# Nanobody design against 2-amino-4-hydroxy-6-hydroxymethyldihydropteridine diphosphokinase

Target, from an uncultured *Duncaniella* species (possibly one domain of the enzyme): MVVFLNIGSNCGDRLRFIEMAVERLRLALPGRYVVSKVFESEPWGFESANRFMNVGVGVRTEREYDPLEVLEITQGVQREIDDAPHRDASGGYVDRTIDIDIIMVDDVRMVTPRLTLPHPRMGEREFVMVPLMENMKQLKCCD

Starting nanobody, numbered sequentially along the chain: DVQLQASGGGSVQAGGSLRLSCVASQNDLADFLIGWYRQVPGSQRERVALIVLRVIQYAGSVEGRFTISRDNAKNSIYLQMNNLKPEDSAVYYCRAVYGGVYWGQGTQVTVSS

Modelled complex:
């Protein structure tokens, strides 16, 4: 089963937090991993001066998972690293230690209160699409 | 570098149809993540249709009316737009993702009521 994730951080040692997330994912979601180059972008629509770093992660899992199981795993890893609120009192985005999004799980299409696949906003986000293409190419090369 | 040429825009009355084409001149589009986007002045470009692997996403406002397709033999992607509405009026862009983001030149679509 092939899963594509996006991991973002905009506070603290951003690269280290992303690396920690990948290492924990390798244990919690075993498989063959490909990790994109870092995509760095500027914050929009909130008061933080911190730039985001994003990476794409592709994994060919050792076993089959229900997409909601994948969500529980990724949220578990995120909680182990990131305990800060993601929005301020005005509803604006705040700095994040880590944010793990599921982009795709094979060719699954689903809409549920907890998970929509493929990610509904992936097409509008360069920091998602560029790493995703890199991961897709890397996984094909290794098949 | 990737060169994208979009065409097929024009003026049409509401309820009409248009077919947009986007041609790559050098690279095999099968190696790219490909989509159609549109922009109204003063707004950001919005996704209209996107192909990722075997999955197609449409904007909710165009689902059931628009169809994205690919012809690998002609190295082209298409957007068939049926039952056009005045709110579909925009500049339409094709976009390819391959190591970076590449945009075609826009093609104007104008729908009169």

All structures and binding effects described here were predicted by a model, and none was measured at the bench.

## Round 1: R95N

R95N was disfavored by the calculation. In the starting design, CDR3 residue R95 had donated a hydrogen bond to the backbone of target G123. With asparagine, the model could not place the binder reliably, so there were no new contacts to interpret. The starting design remained the reference, the best design so far.

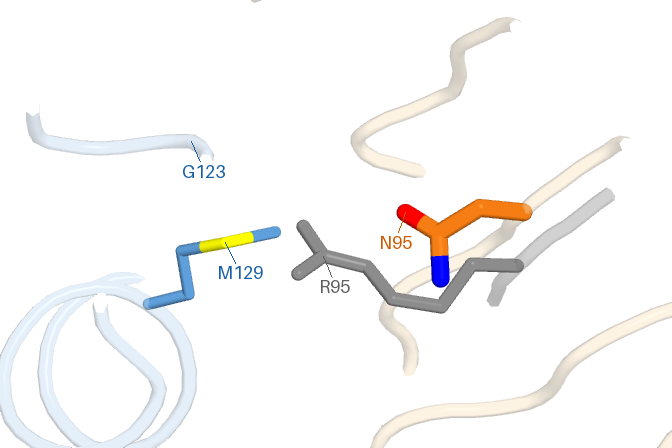
R95N near target G123 and M129, with the old side chain in gray, the new one in orange and target residues in blue. Dashes in these pictures mark polar contacts in a single prediction; only those that persist from model to model count as bonds in the text.

## Round 2: Y98A/G99S

Predicted affinity rose with Y98A/G99S in CDR3. Y98 had rested against target K137 and hydrogen-bonded to it, whereas alanine only grazed target V130 and M133. Position 99 went from brushing V130 and M133 to brushing V130 alone. The tyrosine's contacts were evidently dispensable, although the gain could not be assigned to either mutation. The pair entered the reference.

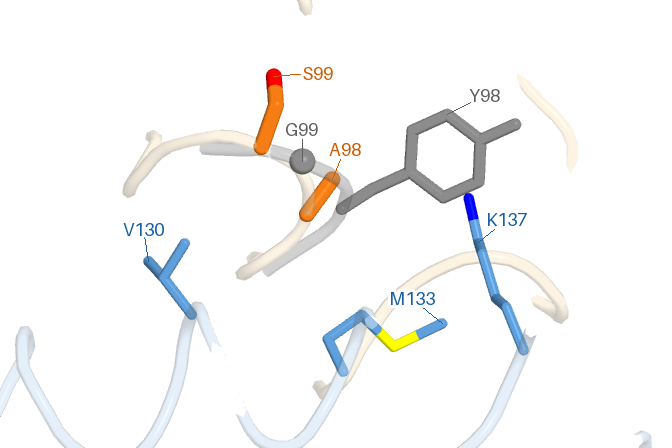
Y98A/G99S beside target V130, M133 and K137.

## Round 3: R54H

R54H in CDR2 was inferior by the score and was dropped. R54 had formed a salt bridge with target D107 in the starting design, though it made only marginal contact in the reference. Histidine had no consistent partner. Being shorter and mostly uncharged, it was probably less suited to this acidic loop.

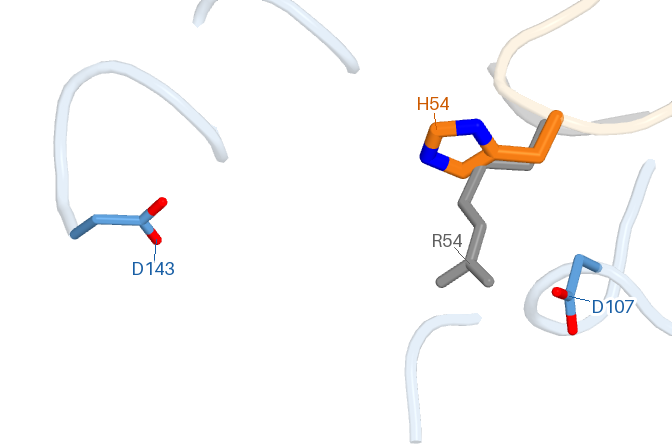
R54H with target D107 and D143.

## Round 4: L33G

L33G in CDR1 raised predicted affinity sharply and was kept. Leucine had lain against target M129, L132, M133 and M136, while glycine merely skimmed M133. Elsewhere, binder D31 gained a salt bridge with target K140, binder L50 reached M122 and binder V97 reached M133, although binder L53 loosened from M136. The leucine may have acted as a spacer, holding its neighbors off the helical face despite its own hydrophobic contacts.

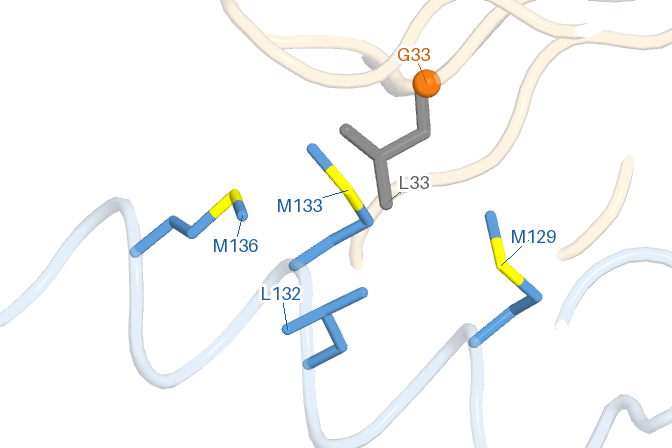
L33G facing target M129, L132, M133 and M136.

## Round 5: A30G

A30G left predicted affinity essentially unchanged and was not adopted. Neither residue at this CDR1 position engaged the target consistently, so removing the methyl group had little to alter at the interface.

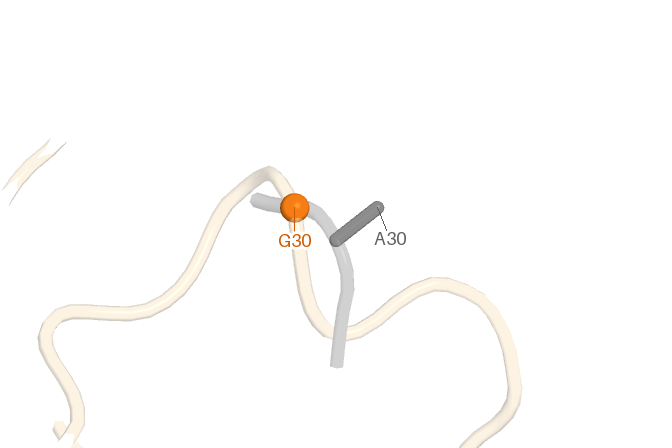
A30G, with no target residue near enough to be shown.

## Round 6: L50M

The calculation disfavored L50M in CDR2, and leucine stayed. Methionine preserved the leucine's contacts with target M122 and M129 and added G123, but binder V52 lost M122. The longer, more flexible side chain may have gained its reach at a neighbor's expense.

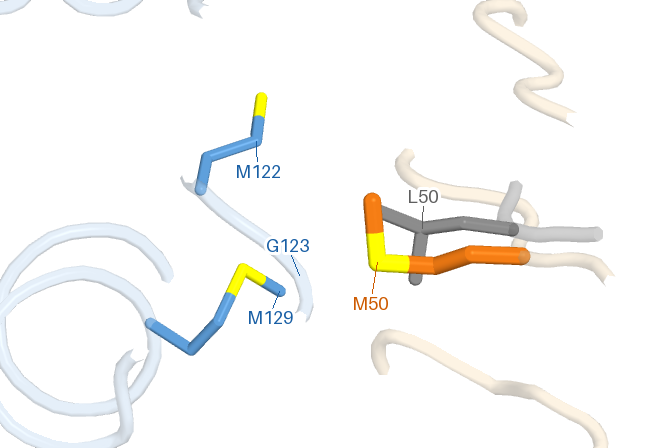
L50M among target M122, G123 and M129.

## Round 7: L53G

L53G was superior by the score and joined the reference. This CDR2 position had only a faint contact with target M136 both before and after, but the adjacent binder V52 now reached target L132. Removing a little-used side chain, or freeing the backbone, plausibly let the valine settle further into the hydrophobic patch.

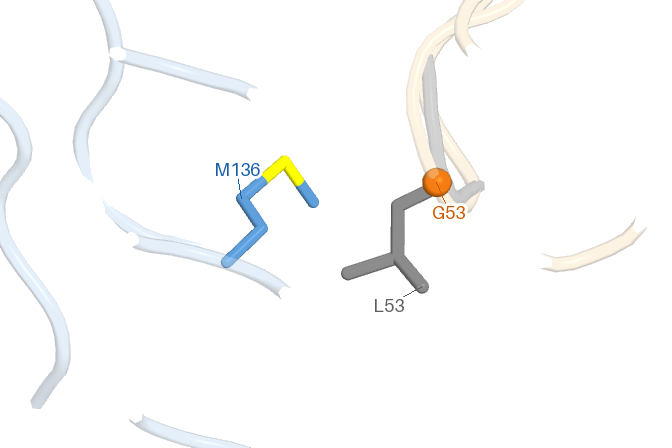
L53G next to target M136.

## Round 8: V52Y

Predicted affinity fell steeply with V52Y, which was discarded. Valine had nestled among target M104, M122, M129, L132 and M136, between a strand and the helices. Tyrosine picked up M133 but gave up M129 and M136. Binder L50 also lost M122 and binder V55 lost P118, while binder D31 gained contact with K137. The ring was probably too large for this site and displaced the surrounding loop.

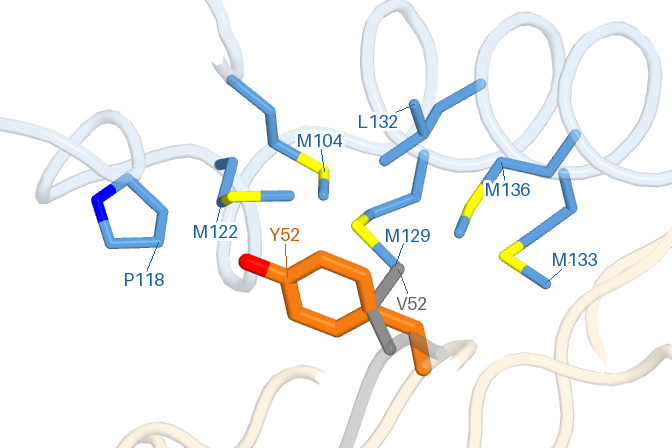
V52Y amid target M104, P118, M122, M129, L132, M133 and M136.

## Round 9: A98W

A98W was expected to reduce affinity, so alanine was retained. Tryptophan exchanged the light contacts with target V130 and M133 for packing against K137, the partner of the original tyrosine. Together with round 2, this suggested that an aromatic ring reaching toward that lysine was less useful than a small residue at this position.

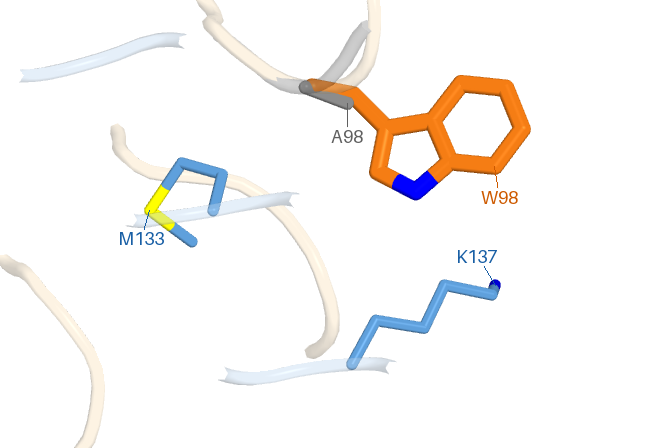
A98W near target M133 and K137.

## Round 10: G33L/S99G

G33L/S99G, which restored two starting residues, was far inferior by the score and was set aside. The light contacts of G33 with target M133 and of S99 with V130 vanished, and leucine did not recover its original packing. Binder L50 lost M129 and binder V52 lost M104 and M129, although binder R95 gained a salt bridge with target E126. Round 4 made the leucine a likely cause, but a contribution from S99G could not be excluded.

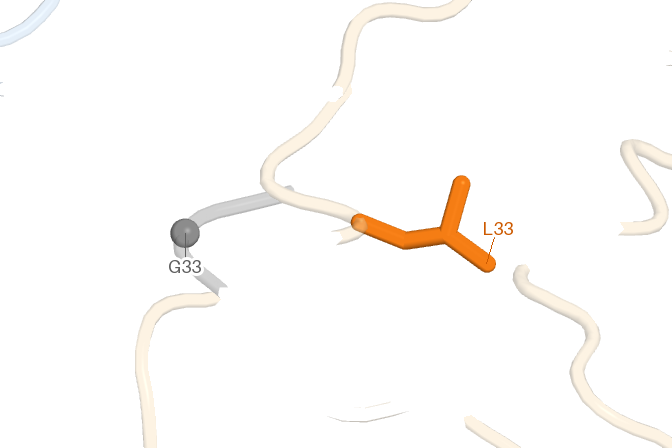
G33L, with the old binder overlaid on the new pose and no target residue close enough to draw.

## Round 11: G33Y

G33Y was strongly disfavored by the calculation, and glycine stayed. Where G33 had sat lightly against target M133, tyrosine left the model without a trustworthy binding arrangement. No clash could be established, but the result fitted the idea that position 33 had little room for bulk.

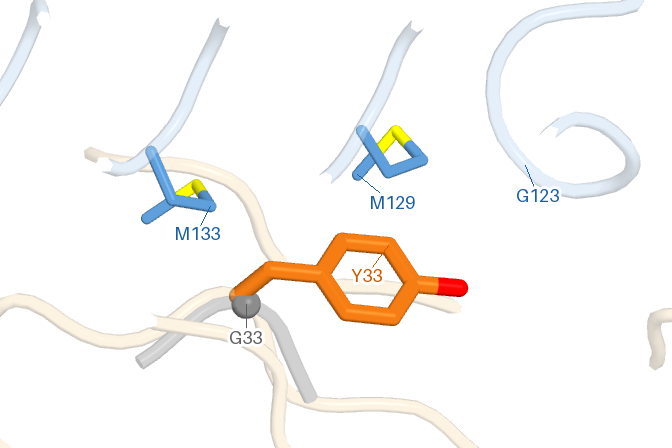
G33Y with target G123, M129 and M133.

## Round 12: Q57W

Q57W in CDR2 lowered predicted affinity and was not kept. Glutamine had lain along target P118 and M122 and hydrogen-bonded to the backbone of H119. Tryptophan held none of these, and binder L50 lost M122 and M129. New contacts from binder D31 to K137 and V55 to D107, and a salt bridge from binder R47 to target E124, did not compensate. A slender amide seemed to suit the exposed loop backbone better than a broad ring.

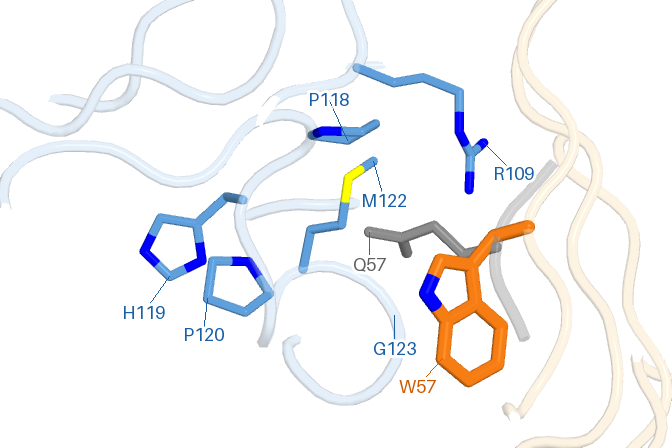
Q57W beside target R109, P118, H119, P120, M122 and G123.

## Round 13: F32M

By the score, F32M in CDR1 was about level with the reference, which stood unchanged. Phenylalanine and methionine each just brushed target M133, suggesting that this peripheral contact did not depend on an aromatic ring.

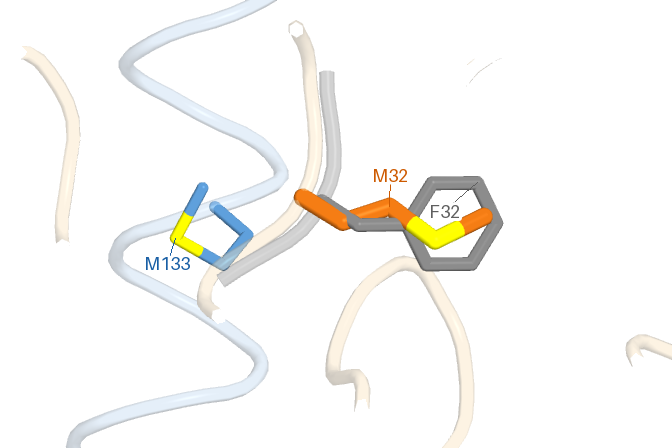
F32M near target M133.

## Round 14: G33A/V55I

Predicted affinity held roughly steady with G33A/V55I, and neither mutation was carried forward. Alanine made firmer contact with target M133 than glycine had. In CDR2, isoleucine kept the valine's contacts with target M104 and P118 and added D107. However, binder L50 lost M122 and binder V52 lost M129 and L132. Gains and losses may have canceled, though the individual effects were not separated.

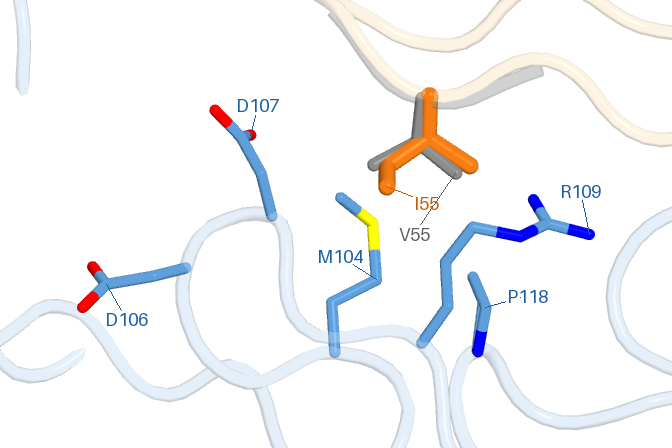
V55I against target M104, D106, D107, R109 and P118.

## Round 15: S99T

The calculation showed no clear preference for S99T, so serine remained. Threonine touched target V130 as lightly as serine had, and binder V55 picked up D107. The extra methyl group appeared to be tolerated without finding useful packing.

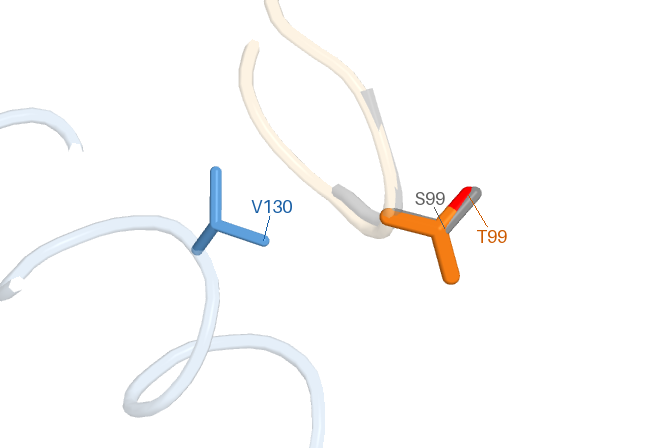
S99T next to target V130.

## Round 16: R95M

R95M was expected to leave affinity about the same and was not taken up. Methionine lost the arginine's hydrogen bond to the backbone of target G123 and found no lasting replacement, while binder V52 lost M129. Neither that bond nor the positive charge therefore seemed essential. The asparagine in round 1 may have lacked the long aliphatic portion that arginine and methionine share, although it was tried on a different reference.

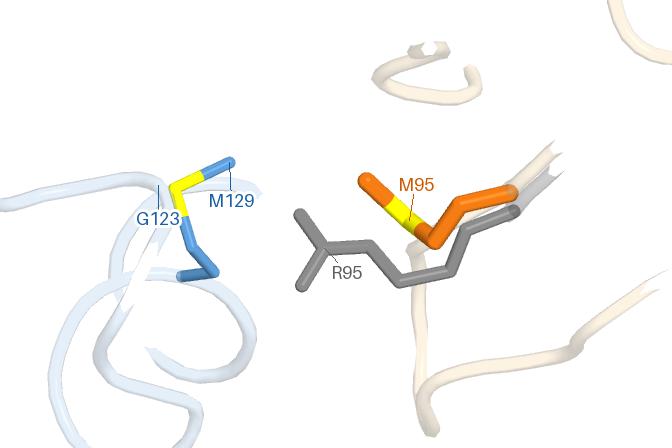
R95M near target G123 and M129.

## Round 17: V52W

V52W caused a large drop in predicted affinity and was rejected. Valine had fitted among target M104, M122, M129, L132 and M136, but with tryptophan the predicted complex was too uncertain to read. As with tyrosine in round 8, the simplest inference was that an aromatic side chain overfilled the site.

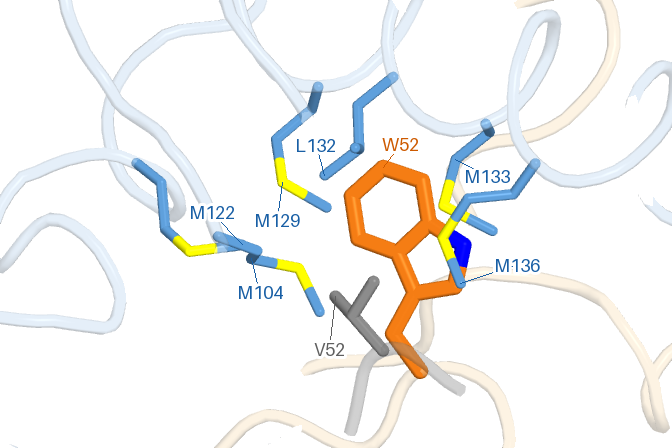
V52W overlaid on the earlier design's pose, with target M104, M122, M129, L132, M133 and M136.

## Round 18: V55F

V55F was inferior by the score, and valine was retained. Phenylalanine kept target M104 and P118 and spread across the loop at D106, D107, V108 and R109. Meanwhile, binder V52 lost M104 and L132, and binder R54 lost its packing against D107. The ring appeared to trade hydrophobic contacts at the center for contacts with a largely charged rim.

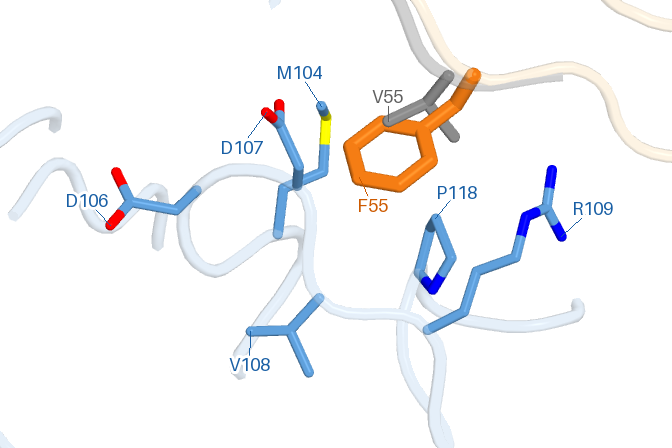
V55F against target M104, D106, D107, V108, R109 and P118.

## The final design

The best design was the reference established in round 7, carrying L33G/L53G/Y98A/G99S. It was far superior to the start by the score, and its interface was predicted with confidence.

Final sequence: DVQLQASGGGSVQAGGSLRLSCVASQNDLADFGIGWYRQVPGSQRERVALIVGRVIQYAGSVEGRFTISRDNAKNSIYLQMNNLKPEDSAVYYCRAVASGVYWGQGTQVTVSS

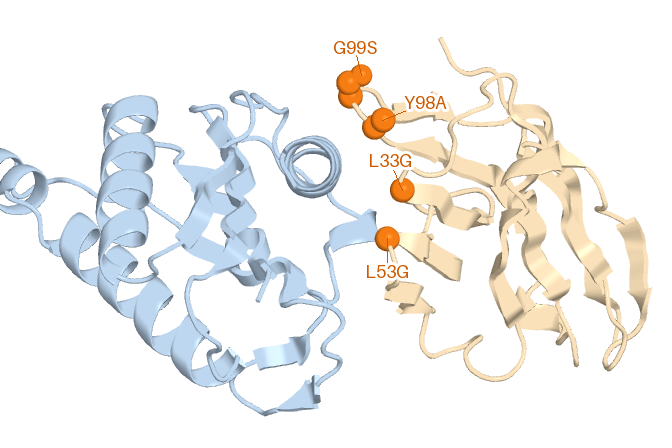
The final complex, with the target in pale blue, the binder in pale orange and the side chains that differ from the start as orange spheres.

## What this target wants from a binder

The predictions favored compact aliphatic side chains against the target's methionine-rich face. Binder V52 sat at the center, among target M104, M122, M129, L132 and M136. Around it, binder L50 covered M122 and M129, V55 covered M104 and P118, and V97 covered M129, V130 and M133, while V101 rested against E126.

Polar residues lined the edge of the modelled interface. Binder D31 formed a salt bridge with target K140, and binder R54 lay against D107. Binder Q57 hydrogen-bonded to the backbone of target H119, Y37 and R95 to that of G123, and the backbone of I56 to target R109. Arginine was preferred to histidine at 54 and glutamine to tryptophan at 57, while position 95 accepted methionine as well as arginine.

The calculation also favored leaving room, with glycine at binder positions 33 and 53 and alanine at 98, alongside serine or threonine at 99. It disfavored leucine or tyrosine at 33, aromatic rings at 52, 55, 57 and 98, and methionine at 50. Against this target, a side chain's own contacts were a poor guide to predicted affinity, and the favored designs were generally those that let L50, V52 and V97 lie close against the hydrophobic surface.